User: The target is the DUF3284 domain-containing protein from Dolosigranulum pigrum: MYVEKEYSISAREFFAVISNSSKADYYKNTGKVLDLDGEITGINYYKKFGKKNKNSVEVILREYEPNSKYKSEIISTRGTQIIVFNIDELRSERIFVTYTEKVTDLDFFKKLNYILLFPLMKKKLKDRMISQLDIIAKQAKANKKRLGDKK

The starting minibinder is: MKEEIKKIIEKAMKKEDEIKEKAKKKAKNGDGSFIMDIFVLPFFNYLEFQDKLTKLWKKLLKE

The predicted pose of the binder on its target:
């Protein structure tokens, strides 16, 4: 499943929201600081959440190309989510973003449920994915304004 | 059966909306970790939804 949208911002501004969030989340879950200028491809951490931190996933940064591509895997015992962002700079301050979301490693019943219900849920899933992109773009615009207003 | 499936779907969608609104609030407050939450939490909401449907299928197969 994927969605795509154009935004009137730079690739650097959009990508920074994703990469800085990875840094913050890495610190929140490990107590360590992720060096975004270092070799971070293949870095993993465990993230706990839910009631009483019952749930755990492994997050792996599979691909990291600054301002261009971000791919991560979110691995659980019941399935794996793969998220991919691709950012193409069409011109100065105009980008084309593709967001891909895939779920793998599902057991038989979960695959069956997906096949039977996907046609009913497809539109709402795409709308949610677009909303996620819009949230990132809004944060990028807010960060741009904050940096410009730093005085 | 149809009613149970519809309720499970509606609950999952309501929870996704709650996750979205939380992420918007965290973004306004400058909490930079929220982006990872907007990807991870919907994935787990999806897995919980799948678990509920699987239980329903297994219950029906018993009969």
């Amino acid at each position: 499943m994927y969605v795509e949208k154009e935004y009137s911002i730079s690739a650097r501004e959009f990508f920074a929201v994703i990469s800085n969030s990875s840094k913050a989340d890495y610190y929140k879950n490990t107590g360590k600081v992720l060096d975004l200028d270092g070799e971070i491809t293949g870095i993993n951490y465990y993230k706990k959440f839910g009631k009483k931190n019952k749930n755990s996933v492994e997050v792996i940064l599979r691909e990291y190309e600054p301002n261009s591509k971000y791919k991560s895997e979110i691995i659980s015992t019941r399935g794996t989510q793969i998220i991919v962002f691709n950012i193409d700079e069409l011109r100065s301050e105009r980008i084309f973003v593709t967001y891909t979301e895939k779920v793998t490693d599902l057991d038989f019943f979960k695959k069956l449920n997906y096949i039977l219900l996907f046609p009913l849920m497809k539109k709402k899933l795409k709308d949610r994915m677009i909303s996620q992109l819009d949230i990132i773009a809004k944060q990028a615009k807010a960060n741009k304004k904050r940096l410009g207003d730093k005085k | 059966m149809k009613e149970e499936i519809k309720k499970i779907i509606e609950k999952a969608m309501k929870k996704e909306d709650e996750i979205k609104e939380k992420a918007k609030k965290k973004a306004k407050n400058g909490d930079g970790s929220f982006i990872m939450d907007i990807f991870v939490l919907p994935f787990f909401n999806y897995l919980e939804f799948q678990d509920k449907l699987t239980k329903l299928w297994k219950k029906l197969l018993k009969e």

Expert: None of these binders has been made or tested, so all structures and binding effects are predictions.

User: Binder Thr54, in helix 2, rests against target Phe109. What does T54I do?

Expert: Predicted binding is unchanged, so the starting design remains the template. Isoleucine adds contact with target Lys110, but binder Gln50 loses a hydrogen bond to that residue's backbone, perhaps cancelling the gain.

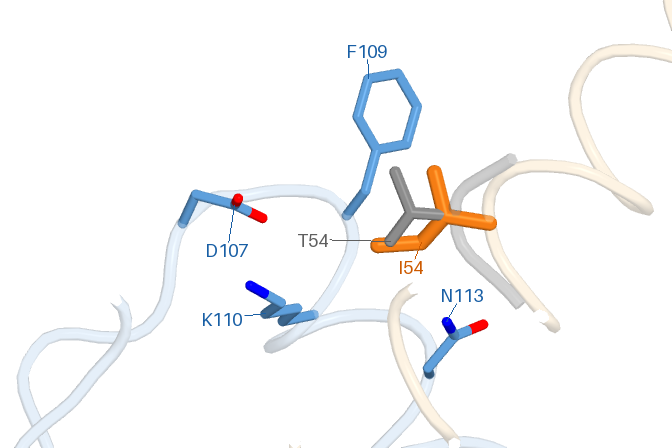
T54I beside target Phe109 and Lys110, with the old side chain gray, the new one orange and target residues blue. Here and below, any dashes link polar atoms that lie close in one sampled model; a bond that most other predictions lack is treated as absent in the text.

User: In the same helix, Phe44 touches target Phe49, Asn55, Val57 and Ser76, and Leu47 touches target Arg78. What about F44M+L47V?

Expert: This mutant leaves predicted binding unchanged. Methionine keeps those partners except Asn55, and valine still reaches Arg78, suggesting that both sites accept other hydrophobic shapes.

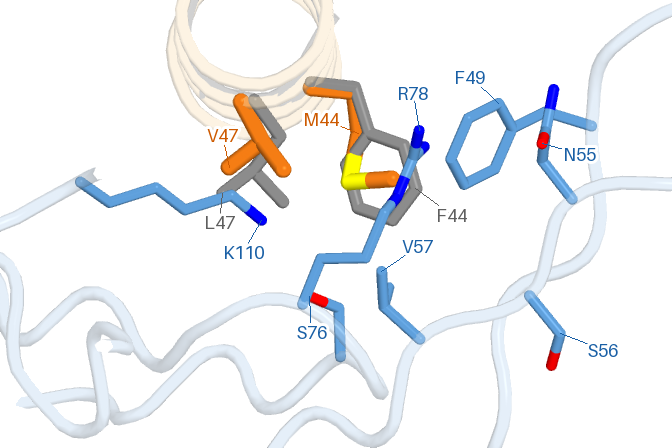
F44M+L47V with target Phe49, Val57, Ser76 and Arg78.

User: And I35T+F39Y+F44V? Early in helix 2, Ile35 contacts target Val17, Ser21 and Ile136, while Phe39 meets target Ile83, Phe85, Tyr99 and Gln132.

Expert: Again, predicted binding is unchanged. Threonine hydrogen-bonds to target Ser21, tyrosine lies against Ile74 and Ile83, and valine touches only Phe49. The contacts don't explain why losing so much packing is tolerated.

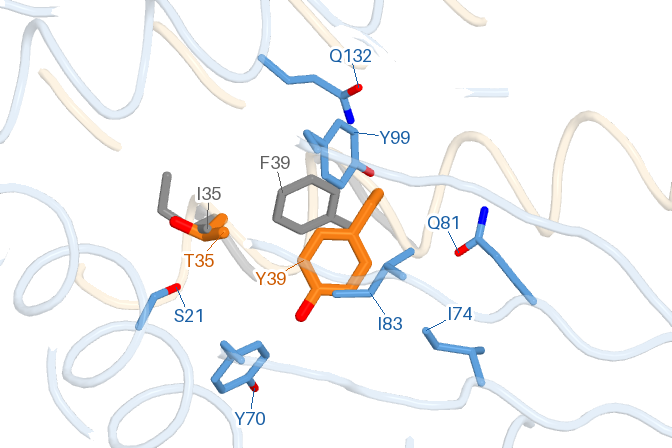
I35T and F39Y with target Ser21, Ile74 and Ile83.

User: Further along, Phe43 covers target Ile74, Gly79, Thr80, Gln81 and Val103, Gln50 hydrogen-bonds to target Lys110 and Asn113, and Leu61 touches target Phe109. How does F43Y+Q50D+L61Y fare?

Expert: Predicted binding holds steady. Tyr43 hydrogen-bonds to target Ser76 and the Gly79 backbone, Asp50 forms a salt bridge with Lys110, and Tyr61 keeps Phe109. New polar bonds may offset lost packing.

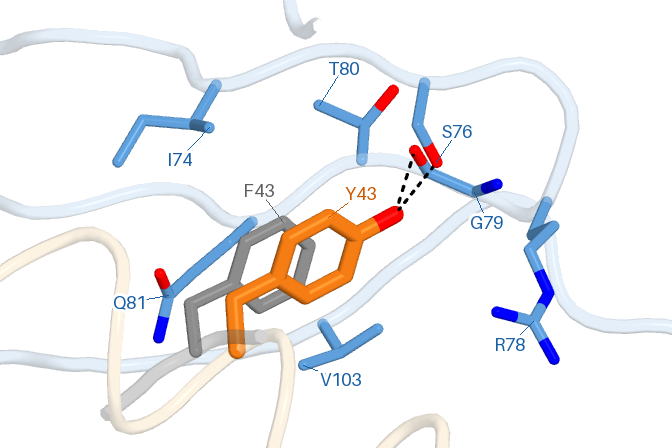
F43Y with target Ser76, Gly79, Gln81 and Val103.

User: Met13 in helix 1 leans on target Lys124, and Met36 in helix 2 on target Asp25. What happens with M13Y+M36Y?

Expert: There is no change in predicted binding. Tyr13 hydrogen-bonds to the backbone of target Leu120, and Tyr36 to Ser22 and Tyr70. Such bonds may merely replace bonds to water.

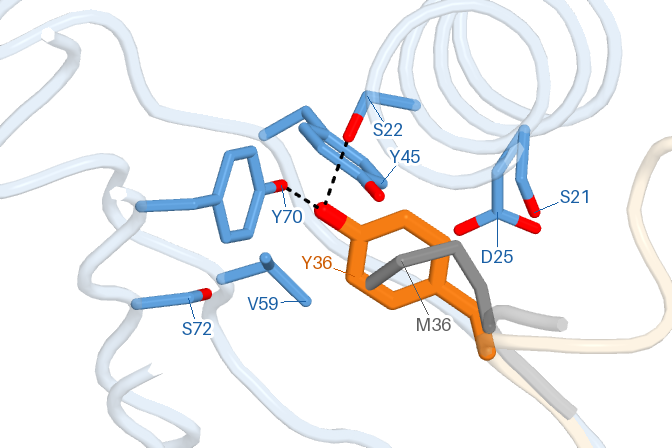
M36Y with target Ser21, Ser22, Asp25 and Tyr70.

User: Helix 1's Glu16 forms a salt bridge with target Arg128. What of E16D+M36F?

Expert: Predicted binding stays level. The shorter aspartate hardly reaches Arg128, while Phe36 settles against target Lys47 and Phe49. Either the bridge matters little or the new packing compensates.

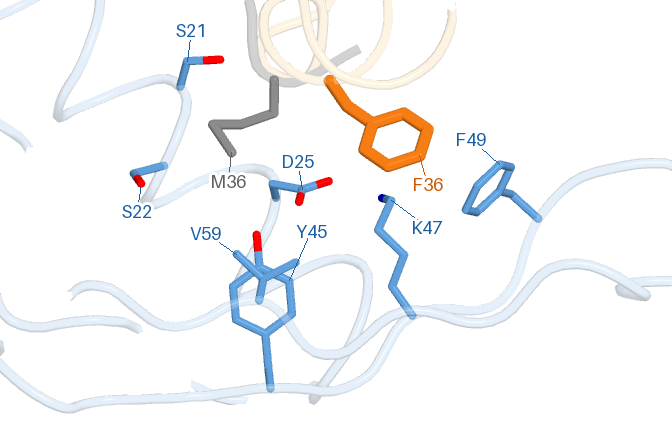
M36F with target Lys47 and Phe49.

User: Ile38, next to Phe39, contacts target Gln132. Does I38L+F39Q matter?

Expert: Predicted binding is unchanged. Leucine adds target Ile135, while glutamine keeps only Ile83 of the ring's partners. Position 39 apparently need not be aromatic.

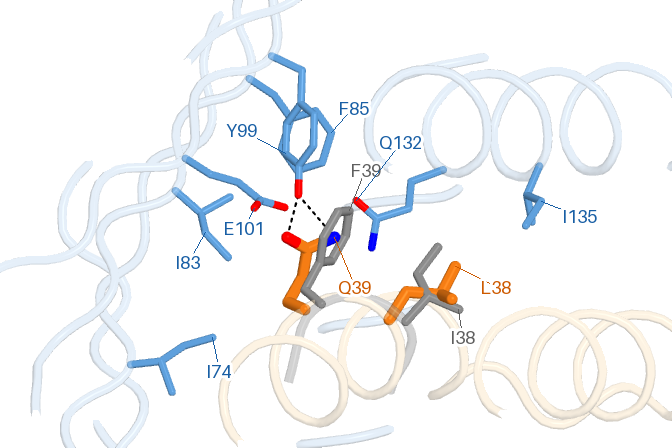
I38L+F39Q with target Ile83, Gln132 and Ile135.

User: Gly32, in the loop between the helices, makes a backbone hydrogen bond to target Ser21. What does G32A+F44I do?

Expert: Predicted binding is improved, and this mutant becomes the template. Ala32 keeps the bond, and Ile44 touches only target Phe49. Nearby, binder Asp31 gains a salt bridge with target Lys28, and binder Ser33 engages Ser21 and Ala24. Alanine may steady the loop, though neither mutation is seen alone.

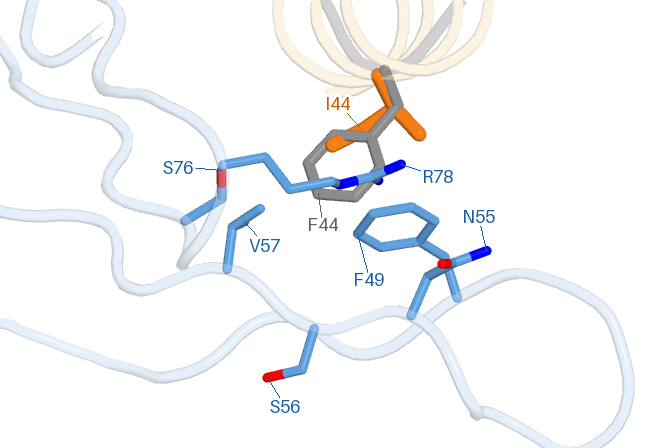
F44I with target Phe49, Val57 and Ser76.

User: How about M13S+E16A+F43R? The old residues meet target Lys124, Arg128 and the patch around Val103, respectively.

Expert: This reduces predicted binding, so the template stays. Ser13 and Ala16 lose nearly all target contact. Arg43 pairs with target Glu101 but approaches the like-charged Arg128. Lost packing and repulsion could both contribute.

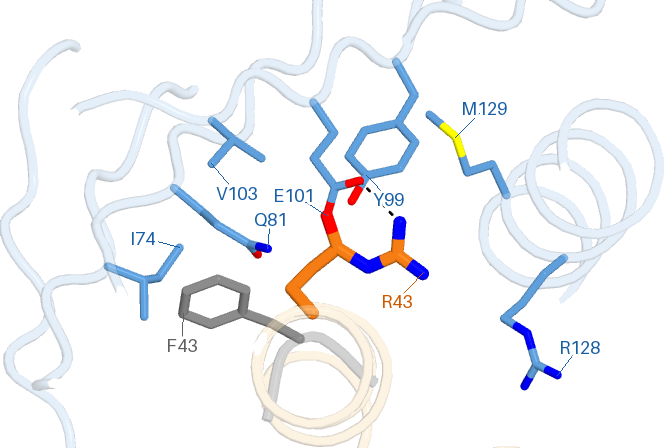
F43R with target Gln81, Glu101 and Arg128.

User: What about E16D+L61Y, altering the bridge to target Arg128 and the leucine near the binder's C-terminus?

Expert: Predicted binding is unchanged. Neither new residue holds a steady target contact, suggesting that both positions are peripheral here.

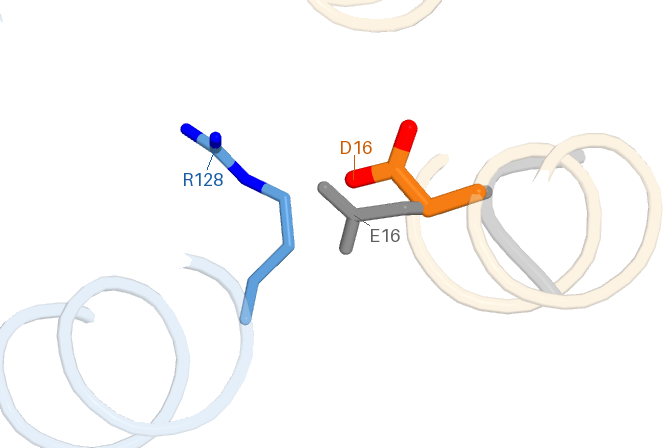
E16D with target Arg128.

User: Loop residue Asp31 pairs with target Lys28, and Phe34, opening helix 2, lies on target Ile135 and Gln139. What follows from D31E+F34L?

Expert: Predicted binding is reduced, and the mutant is dropped. Glu31 loses the bridge, Leu34 only grazes target Lys28, and binder Ser33 loses hydrogen bonds. This end probably depends on precise reach, a large ring, or both.

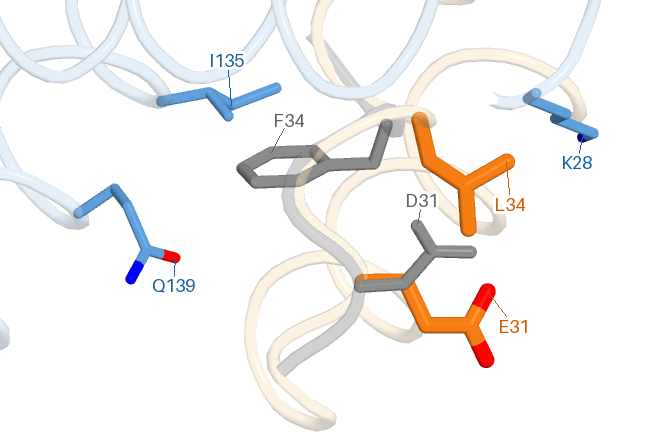
D31E+F34L with target Lys28, Ile135 and Gln139.

User: And F34W+Y46D+Q50N? Besides Phe34 and Gln50, this replaces helix 2's Tyr46, which only brushes target Val103, Leu106 and Tyr114.

Expert: The trio improves predicted binding and is carried forward. Trp34 keeps target Ile135 and Gln139, Asn50 preserves the bonds to Lys110 and Asn113, and Asp46 forms a salt bridge with Arg128. The larger ring or the charge pairing may help, but their effects can't be separated.

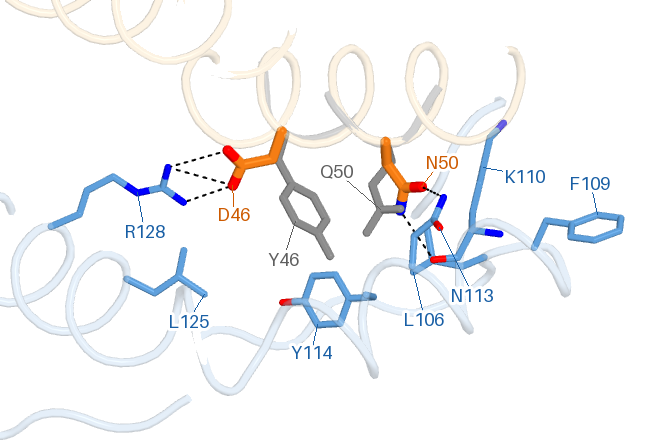
Y46D and Q50N with target Lys110, Asn113 and Arg128.

User: Met36 now touches target Ser21, Ser22 and Asp25, and Phe39 sits among target Ile83, Phe85, Tyr99, Gln132 and Ile136. What does M36P+F39Q bring?

Expert: Improved predicted binding makes this the new template. Pro36 fits against target Ser21, Asp25 and Lys47, and Gln39 hydrogen-bonds to Tyr99 and Gln132, although binder Asp46 loses its bridge. Proline suits a helix's first turn and may fix its geometry. F39Q brought no gain in its earlier pairing, which hints at proline without proving it.

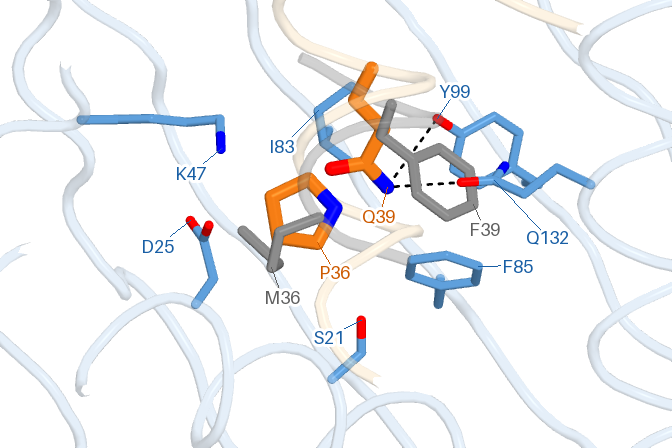
M36P+F39Q with target Ser21, Asp25, Lys47, Tyr99 and Gln132.

User: Ala32 bonds to target Ser21, Ile44 touches target Phe49 and Val57, and Glu48 in helix 2 skims target Arg78. What about A32P+I44Q+E48D?

Expert: Predicted binding doesn't shift, and the template stands. Pro32 adds target Ala24, while Gln44 and Asp48 both bond to Arg78. These bonds may be too exposed to add much.

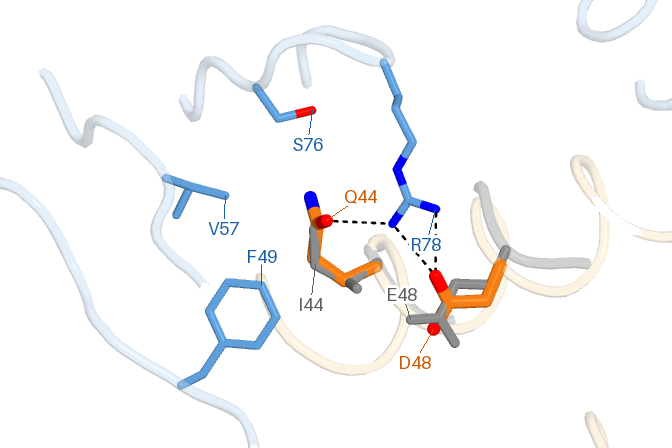
I44Q and E48D with target Phe49, Val57 and Arg78.

User: What does P36A do to the residue nestled against target Ser21, Asp25 and Lys47?

Expert: It reduces predicted binding, so proline stays. Alanine keeps Asp25 and Lys47 but loses Ser21, and some helix 1 contacts disappear. This single mutation suggests that proline's shape or rigidity matters.

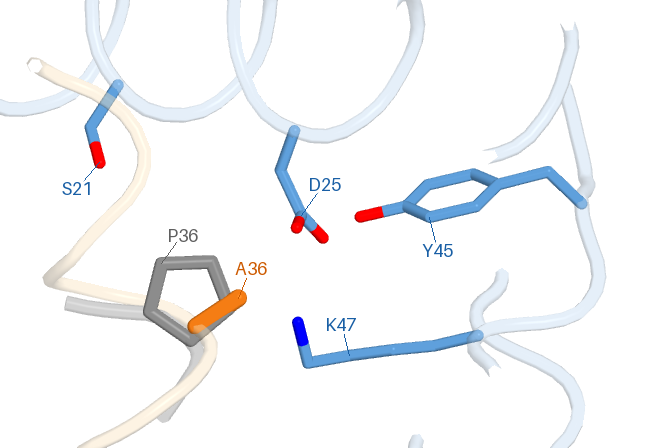
P36A with target Ser21, Asp25 and Lys47.

User: Ile9 in helix 1 grazes target Leu120, while Ile38 contacts target Arg128 and Gln132. How does I9R+I38V do?

Expert: Predicted binding is reduced, and neither mutation is kept. Arg9 gains nothing, and Val38 loses both packing and a backbone hydrogen bond with Arg128. Since leucine was tolerated earlier, valine may be too short, though the added charge could also hurt.

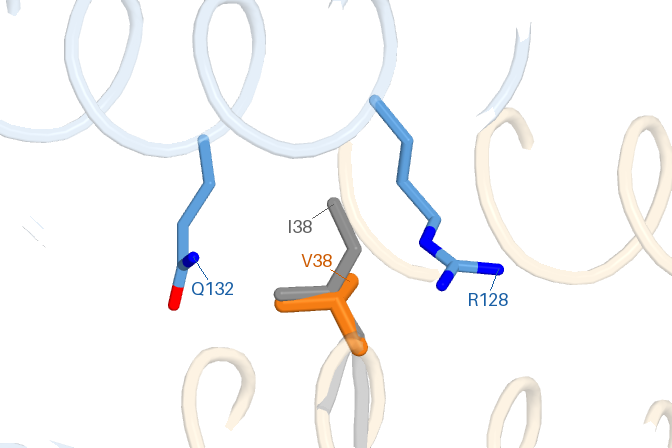
I38V with target Arg128 and Gln132.

User: In helix 1, Met13 touches target Met121 and Lys124, and Ala27's backbone bonds to target Gln139. What about M13W+A27S?

Expert: Here predicted binding is reduced, leaving the template in place. Ser27 keeps the bond and Trp13 adds target Leu120, but binder Trp34 loses Gln132 and binder Ile38 loses Arg128. Tyrosine was tolerated at 13, so the still bulkier tryptophan may shift the binder, though serine could share responsibility.

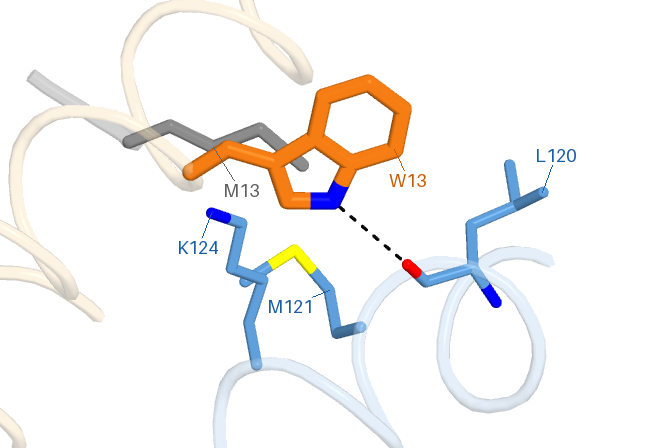
M13W with target Leu120, Met121 and Lys124.

User: The binder's own Phe49, in helix 2, rests on target Leu117. What does F49T do?

Expert: Predicted binding is improved, and the mutation is kept. Threonine touches target Phe118, while binder Ile9 and Ala12 gain Met121 and binder Glu16 gains Leu125. Removing the ring probably lets helix 1 settle closer.

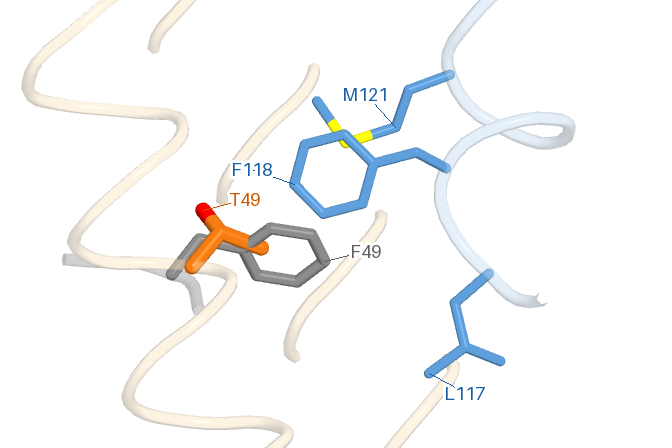
F49T with target Leu117, Phe118 and Met121.

User: Which design is best overall?

Expert: The one carrying G32A+F34W+M36P+F39Q+F44I+Y46D+F49T+Q50N, whose predicted binding is greatly improved over the start: MKEEIKKIIEKAMKKEDEIKEKAKKKAKNGDASWIPDIQVLPFINDLETNDKLTKLWKKLLKE

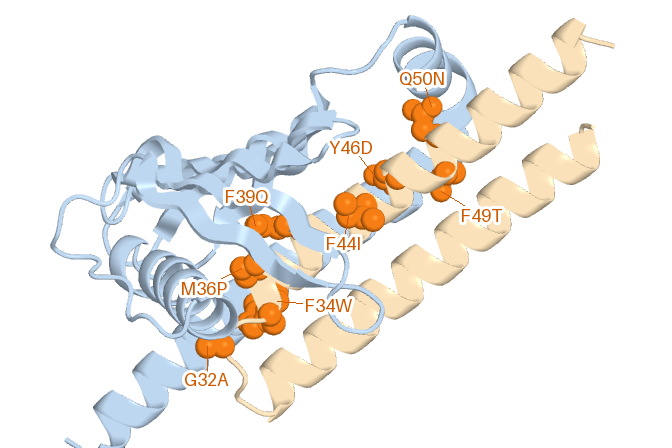
The final complex, with the target pale blue, the binder pale orange and side chains that differ from the start as orange spheres.

User: What does this target want from a binder?

Expert: The predictions favor an interface carried by helix 2 and the loop before it. That means Asp31 paired with target Lys28, a large aromatic at 34 against target Ile135 and Gln139, proline at 36 by target Ser21, and isoleucine or leucine at 38 by target Gln132. Position 43 suits an aromatic over target Gln81 and Val103, and 50 a polar side chain for target Lys110 and Asn113. Threonine at 49 appears to make room for helix 1 along target Met121 and Leu125. Positions 39 and 44 accept varied chemistry.

The predictions disfavor alanine at 36 and phenylalanine at 49. With less certainty, because these came in combinations, they also argue against shrinking 34 or 38, lengthening 31, arginine at 9 or 43, and serine or tryptophan at 13.